# Nanobody variants against the DRBM domain of ribonuclease 3

The target is the DRBM domain of ribonuclease 3 from *Blochmanniella pennsylvanica*.

Target sequence: DPKTRLQEYMQRRRLPLPVYWINQIIGEAHNQIFTINCQVSELTQPIIGCGSSRRRAEQNAAAKVLEALEH

Starting nanobody: ELQLVESGGGLVQAGGSLTVSCAASGFAIGDYHMGWSRQAPGKERELVAGILRSGLAIYADTVKGRFTISRDNAKNTLYLQMNSLKPEDTAMYYCARLVLDNTGTVEIGDYWGQGTQVTVSG

Modelled complex:
């Protein structure tokens, strides 16, 4: 679970937890696409994830943040 | 008793600027995550900007770089400075307390005001 992995990553380094917030919800009630920002203290800008639900979009954003933190 | 009162809305030409404010009573805004949401006709209410207790400001992508959220804890007032306004910014703007859950997700809380209308003409 990318959200759990990101949370553990931040805790291990004694950094503030990630912050997730809705960017947009696109489409009608039965066919929505969620975009979610995820901000961590180590990055200057949030990374946007997307998915068919808020949870999936958050997981997508967290995965992208984890990828960015791997150098 | 808890109250949020928005003001400062109005009619503005595209490219213009406007500041909306939210006077809070019954609680200290500095103790809570606070934010602005908006609702255009026929659309769902969406988060526009937030300011967390820590002071971290967050923005929806559609307003980033154009809008600035701030607060004055002494006056117990939340502000949203809106620059470079576009017709698509036309909406009722609401002040709200935000909730940050234990995973870091921000949600609009149950407390918000009556709203202030912002109308941007092209």
């Amino acid at each position: 679970d990318p959200k759990t992995r990101l949370q553990e990553y931040m805790q291990r380094r004694r950094l503030p937890l990630p912050v997730y917030w809705i960017n947009q919800i696109i489409g009608e009630a039965h066919n929505q696409i969620f975009t979610i920002n995820c901000q961590v203290s180590e990055l200057t800008q949030p990374i946007i994830g997307c998915g068919s639900s808020r949870r999936r979009a958050e997981q997508n954003a967290a995965a992208k943040v984890l990828e960015a933190l791997e150098h | 008793e808890l109250q949020l009162v928005e003001s400062g809305g109005g009619l503005v030409q595209a490219g213009g600027s406007l500041t909306v404010s939210c006077a809070a009573s019954g609680f200290a805004i500095g103790d809570y995550h606070m934010g602005w949401s908006r609702q255009a006709p026929g659309k769902e209410r969406e988060l526009v900007a937030g300011i967390l207790r820590s002071g971290l400001a967050i923005y929806a992508d559609t307003v980033k770089g154009r809008f600035t959220i701030s607060r004055d804890n002494a006056k117990n007032t939340l502000y949203l400075q809106m620059n470079s306004l576009k017709p698509e910014d036309t909406a009722m703007y609401y002040c709200a307390r935000l909730v940050l859950d234990n995973t870091g997700t921000v949600e609009i809380g149950d407390y918000w005001g009556q709203g202030t209308q912002v109308t941007v003409s092209g």

All structures and outcomes here are computed predictions, untested by experiment.

## Round 1: Ile58Val + Val106Gln

In the starting nanobody, numbered sequentially, Ile58 of CDR2 and Val106 of CDR3 rest against target Trp21. The Val106 backbone also hydrogen-bonds to target Tyr20 and Arg54. With both mutated, predicted affinity is far lower, and the start remains the template. No reliable pose emerges; either mutation could disturb the nonpolar packing around Trp21.

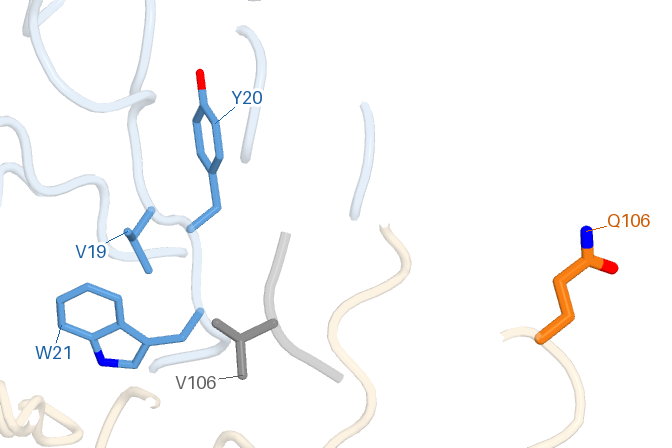
Val106Gln laid onto the template's pose, with the old side chain gray, the new one orange, and target Val19, Tyr20 and Trp21 blue. The close-ups each come from a single predicted structure, whose polar contacts are dashed; the discussion ignores those that don't recur across predictions.

## Round 2: Leu100Gln

Leu100 in CDR3 only grazes target Val19. Glutamine is predicted to boost binding, and this variant becomes the template. Gln100 hydrogen-bonds to the backbone of target Pro18, and the binder's Asn102 backbone gains a bond to target Gln7, although Val106 stops packing against target Trp21. The amide probably helps by satisfying an exposed backbone group, which leucine cannot do.

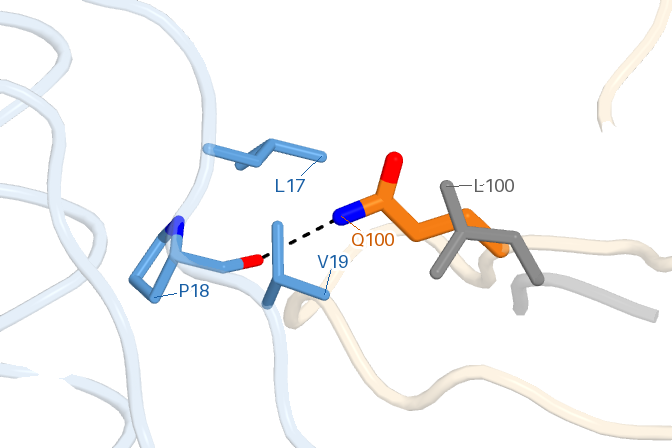
Leu100Gln beside target Leu17, Pro18 and Val19.

## Round 3: Gln100Trp

Gln100, bonded to the backbone of target Pro18, becomes tryptophan. The calculation disfavors the mutation. Trp100 keeps that bond and adds packing against target Leu17 and Val19, so the contacts alone do not explain the result.

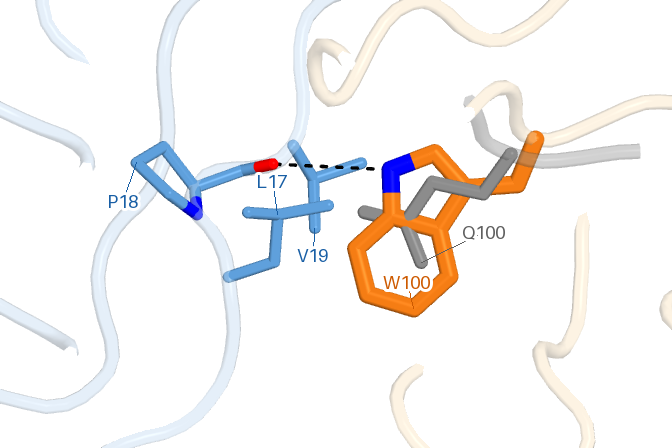
Gln100Trp with target Leu17, Pro18 and Val19.

## Round 4: Asn102Ser + Thr103Arg

In CDR3, the Asn102 backbone hydrogen-bonds to target Gln7, and Thr103 to target Lys3. The double mutation is computed to be unfavorable. Ser102 retains the backbone bond. Arg103 forms a salt bridge with target Asp1 and a hydrogen bond with Thr4, but lies against the positively charged Lys3. Repulsion may outweigh the gains, though neither mutation is tested alone.

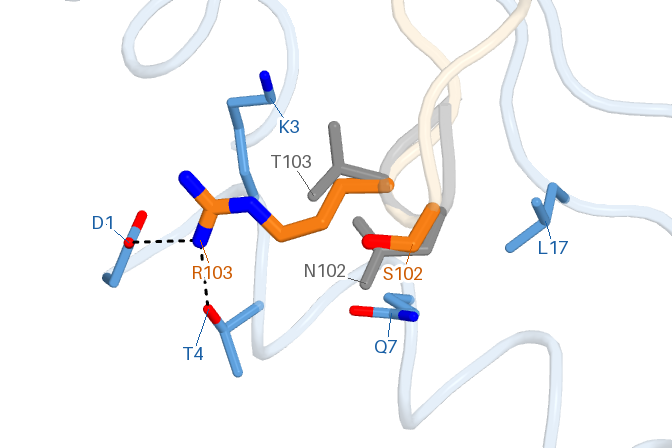
Asn102Ser + Thr103Arg near target Asp1, Lys3, Thr4 and Gln7.

## Round 5: Asn102Ile

Asn102, whose backbone bonds to target Gln7, now becomes isoleucine. Predicted affinity is about the same, and the template keeps asparagine. The bond persists, suggesting that the main chain matters more here than the side chain.

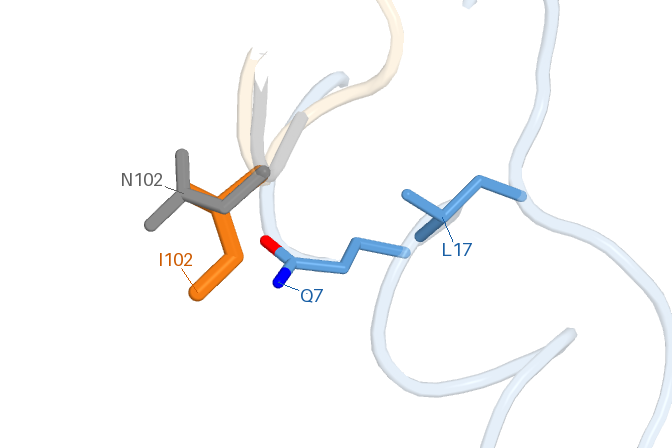
Asn102Ile beside target Gln7 and Leu17.

## Round 6: Leu52Phe + Tyr59Arg

In CDR2, Leu52 leans on target Val19, and the Tyr59 backbone hydrogen-bonds to target Trp21. Together the mutations are predicted to diminish binding. Both contacts survive, and binder Ile58 also reaches Val19, leaving no clear cause for the decline.

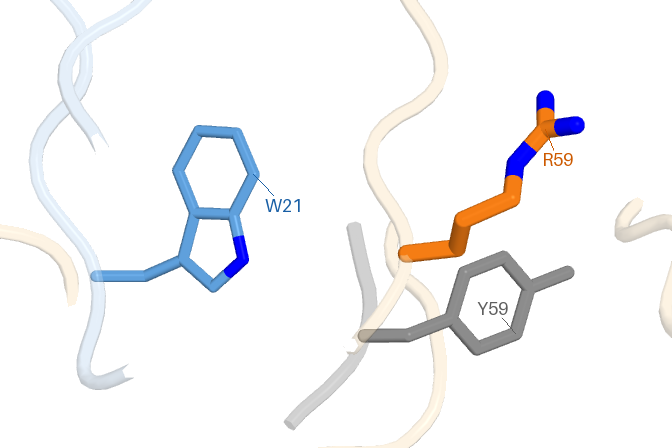
Tyr59Arg next to target Trp21.

## Round 7: Gly104Trp + Thr105Ile

Gly104 in CDR3 pairs backbone to backbone with target Tyr20, while Thr105 hydrogen-bonds to target Lys3 and Glu58. The calculation strongly disfavors this pair of mutations and gives no dependable pose. Added bulk at either position may keep the loop from lying along the target strand.

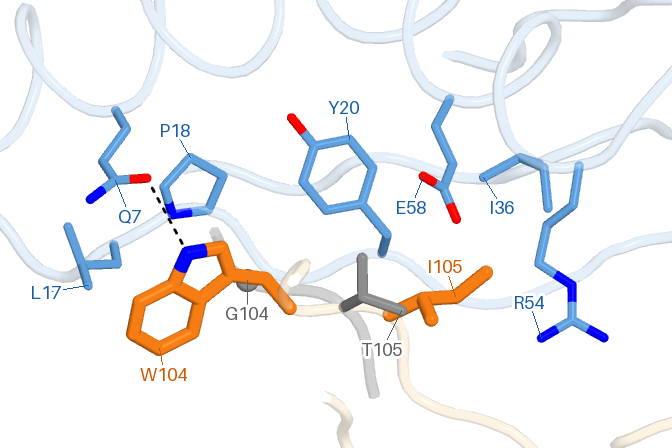
Gly104Trp + Thr105Ile among target Gln7, Tyr20, Arg54 and Glu58.

## Round 8: Ile58Asn

Ile58, which sits against target Trp21, becomes a polar asparagine. Predicted affinity is much lower. Asn58 still touches Trp21 and hydrogen-bonds to target Asn37, and binder Leu52, Leu98 and Val106 gain contact with the tryptophan. However, the Tyr59 backbone loses its bond to Trp21. Isoleucine may hold CDR2 where that bond can form.

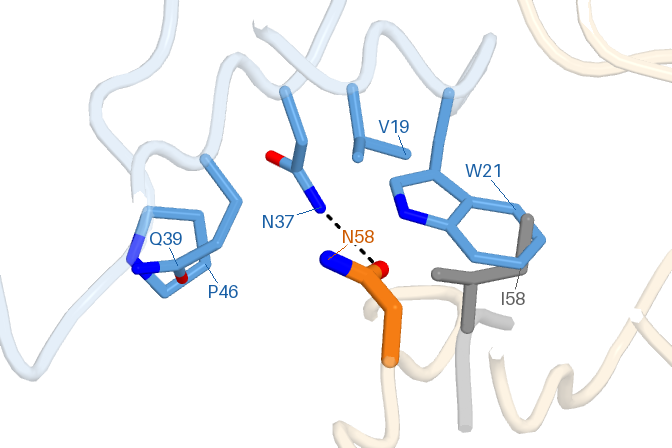
Ile58Asn with target Val19, Trp21 and Asn37.

## Round 9: Leu52Trp

Tryptophan replaces Leu52, which contacts target Val19. The mutation is computed to be unfavorable. Trp52 still meets Val19, while binder Asp61 gains a hydrogen bond to target Asn23 and binder Val106 packs against target Tyr20. These contacts do not account for the loss; the large ring may simply fit less comfortably.

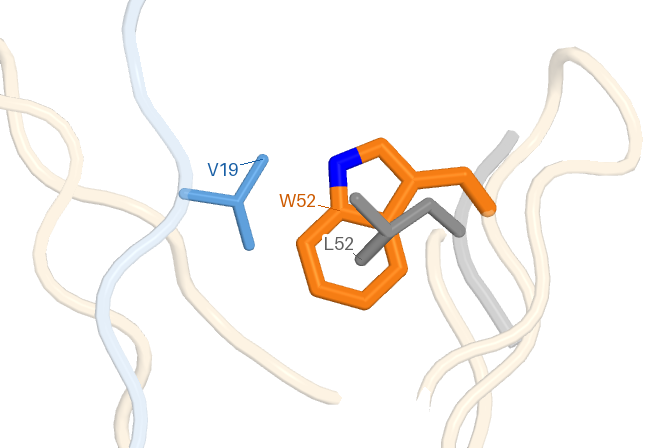
Leu52Trp beside target Val19.

## Round 10: Thr105Asn + Val106Asp

Thr105 bonds to target Lys3 and Glu58, and the Val106 backbone to target Tyr20 and Arg54. These mutations are predicted to diminish binding sharply, and the nanobody cannot be placed with confidence. Burying an aspartate beside the target strand could be costly, but Asn105 may also contribute.

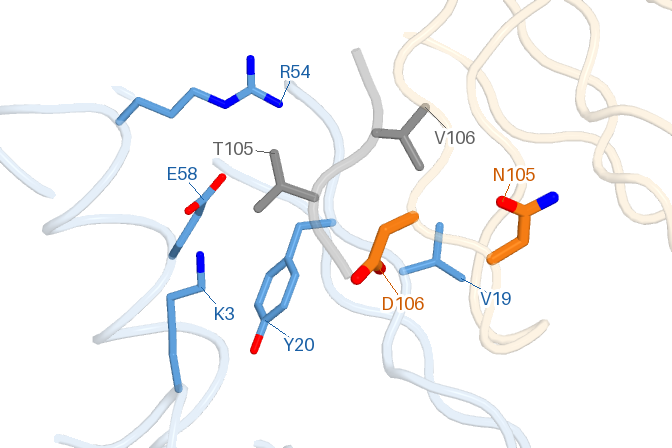
Thr105Asn + Val106Asp laid onto the template's pose, near target Lys3, Tyr20, Arg54 and Glu58.

## Round 11: Thr105Ser

Thr105, the partner of target Lys3 and Glu58, loses its methyl group but keeps a hydroxyl. The calculation favors serine, which joins the template. Ser105 bonds to Glu58, though not to Lys3 in this model. A smaller hydroxyl-bearing residue probably fits more easily between the target's strand and helix.

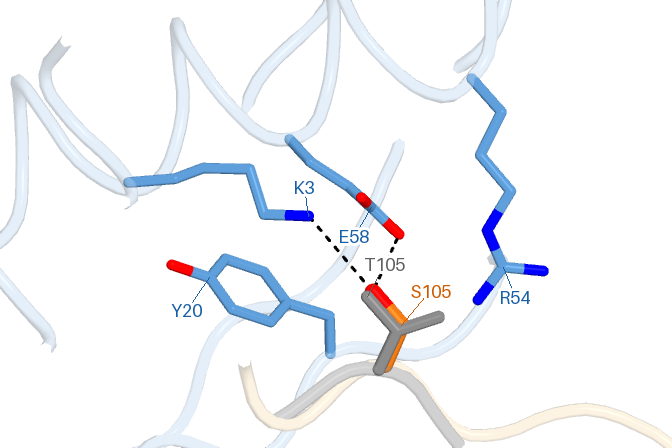
Thr105Ser among target Lys3, Tyr20, Arg54 and Glu58.

## Round 12: Ser105Met

Methionine removes the Ser105 hydroxyl that bonds to target Glu58. Predicted affinity is lower. Met105 contacts target Tyr20, Trp21, Ile36, Arg54 and Glu58, and binder Glu107 gains a salt bridge to Arg54. Yet the backbone bonds from Asn102 to target Gln7 and from Val106 to Arg54 disappear, suggesting that the longer side chain displaces the loop.

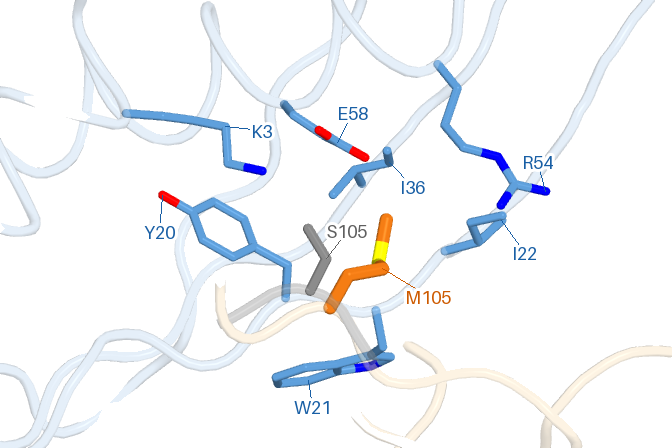
Ser105Met with target Tyr20, Trp21, Ile36, Arg54 and Glu58.

## Round 13: Tyr59Met

Tyr59 holds target Trp21 through a backbone hydrogen bond. Methionine is computed to be roughly neutral, and tyrosine stays. Met59 makes the same bond, so the aromatic ring appears dispensable.

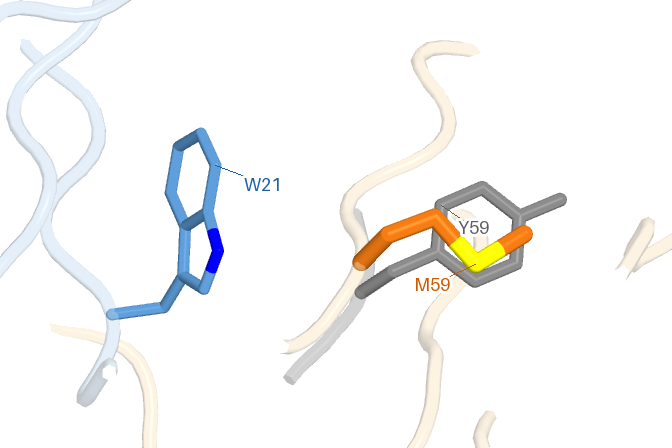
Tyr59Met next to target Trp21.

## Round 14: Thr103Met + Glu107Ser

In CDR3, Thr103 hydrogen-bonds to target Lys3, while Glu107 only brushes target Arg54 in this template. Predicted affinity is higher, and both mutations are carried forward. Met103 lies along Lys3, Thr4 and Gln7 of a target helix, and Ser107 remains marginal to Arg54. The new packing may help, but the two effects cannot be separated.

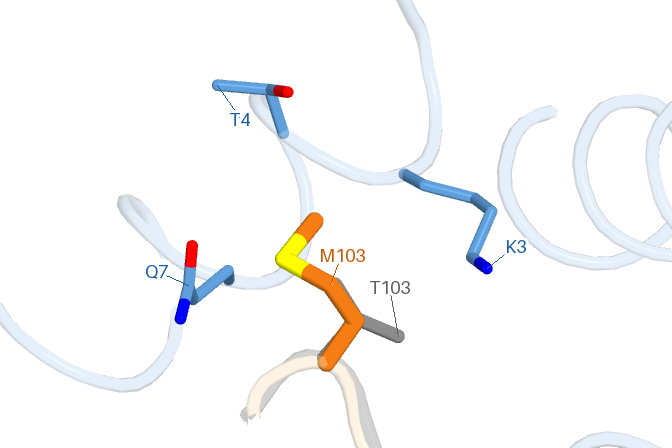
Thr103Met beside target Lys3, Thr4 and Gln7.

## Round 15: Leu52Asn + Tyr59Asn

Leu52 covers target Val19, and the Tyr59 backbone bonds to target Trp21. Asparagine at both positions is computed to be highly unfavorable. Asn52 scarcely reaches Val19, binder Leu56 loses its own packing there, and Asn59 only skims target Trp21 and Asn37. CDR2 seems to loosen from the sheet, through either mutation or both.

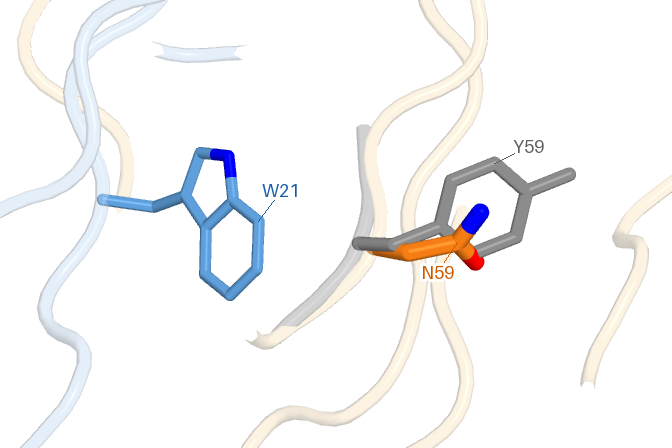
Tyr59Asn near target Trp21, with the template laid onto the variant's pose.

## Round 16: Gly104Phe

Gly104, paired with the backbone of target Tyr20, acquires an aromatic side chain. This is predicted to diminish binding greatly. Phe104 keeps the pairing and contacts target Gln7, Leu17, Pro18 and Tyr20. However, binder Gln100 loses its bond to Pro18, and binder Asn102 and Met103 lose their hold on Gln7. The ring probably crowds its neighbors away from their partners.

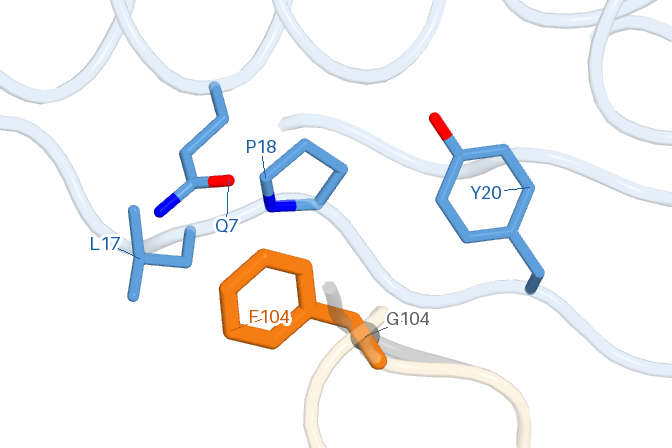
Gly104Phe among target Gln7, Leu17, Pro18 and Tyr20.

## Round 17: Met103Trp

Met103 stretches across target Lys3, Thr4 and Gln7. With tryptophan, predicted affinity is essentially unchanged, so methionine stays. Trp103 rests on Lys3 and Gln7, suggesting that this site has room for bulk without rewarding it.

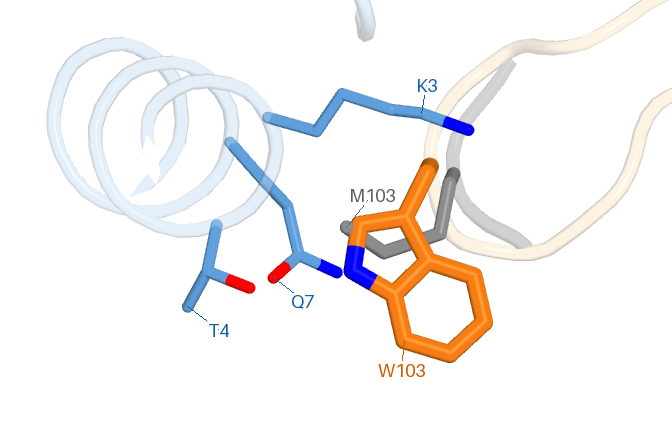
Met103Trp with target Lys3, Thr4 and Gln7.

## Round 18: Met103Ser

Met103, against the same target Lys3, Thr4 and Gln7, now shrinks to serine. The calculation shows no clear preference, and the template stands. Ser103 hydrogen-bonds to Lys3, while binder Ser105 loses the bond to Lys3 that it has in the current template. A polar contact can apparently stand in for packing, which cautions against crediting round 14 to methionine alone.

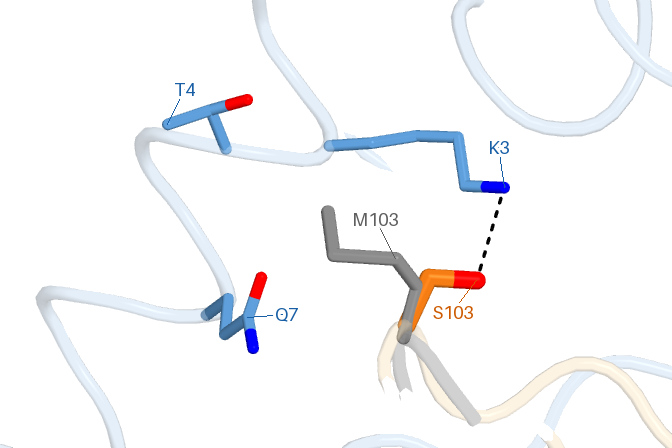
Met103Ser near target Lys3, Thr4 and Gln7.

## Round 19: Leu52Tyr + Val106Arg

Leu52 touches target Val19, and the Val106 backbone bonds to target Tyr20 and Arg54. The pair is heavily disfavored by the calculation, which finds no trustworthy pose. Either larger side chain might obstruct the approach to the strand, and Arg106 could also repel target Arg54.

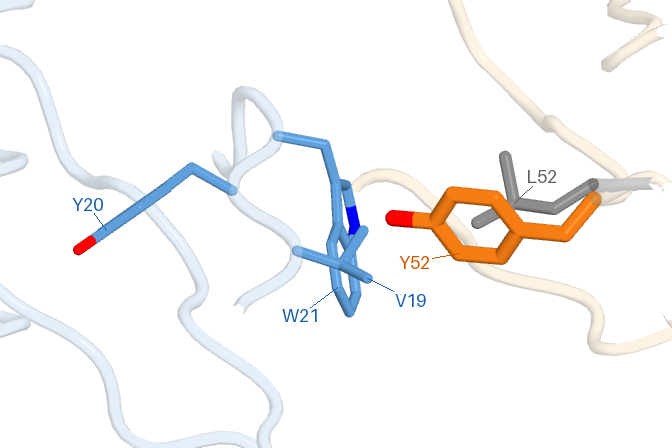
Leu52Tyr laid onto the template's pose, beside target Val19, Tyr20 and Trp21.

## The final design and what the target wants

The best design is the template from round 14, carrying Leu100Gln + Thr103Met + Thr105Ser + Glu107Ser. Its predicted affinity is far higher than that of the start, and its interface is modelled with confidence.

Final nanobody: ELQLVESGGGLVQAGGSLTVSCAASGFAIGDYHMGWSRQAPGKERELVAGILRSGLAIYADTVKGRFTISRDNAKNTLYLQMNSLKPEDTAMYYCARLVQDNMGSVSIGDYWGQGTQVTVSG

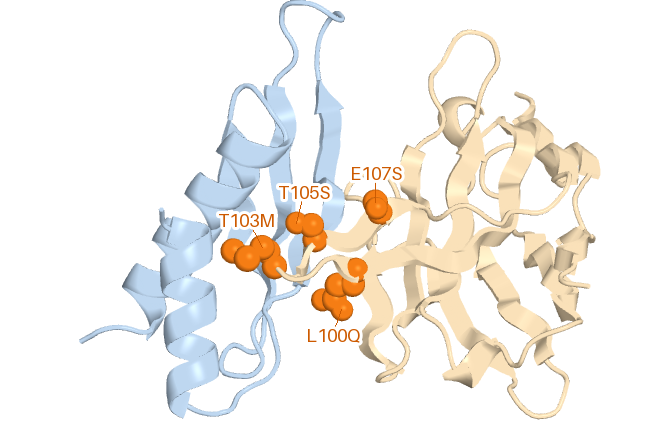
The final complex, with the target pale blue, the nanobody pale orange, and side chains that differ from the start as orange spheres.

The predictions favor a binder that grips the target's strand through backbone hydrogen bonds: Gly104 and Val106 to target Tyr20, Tyr59 to target Trp21, and framework Asp61 to target Asn23. Beside these, they favor medium-sized aliphatic residues, with Leu52 and Leu56 over target Val19 and Ile58 against target Trp21. In CDR3 they prefer glutamine at 100 for the backbone of target Pro18, glycine at 104, and serine at 105 for target Glu58 and Lys3. Binder positions 59, 102 and 103 are more permissive.

The predictions argue against bulk at binder positions 52, 100, 104 and 105, and against asparagine at 58. Polar or charged residues at 106 and arginine at 103 also look risky, although they appear only in double mutants. Extra packing is not favored when it costs the backbone hydrogen bonds.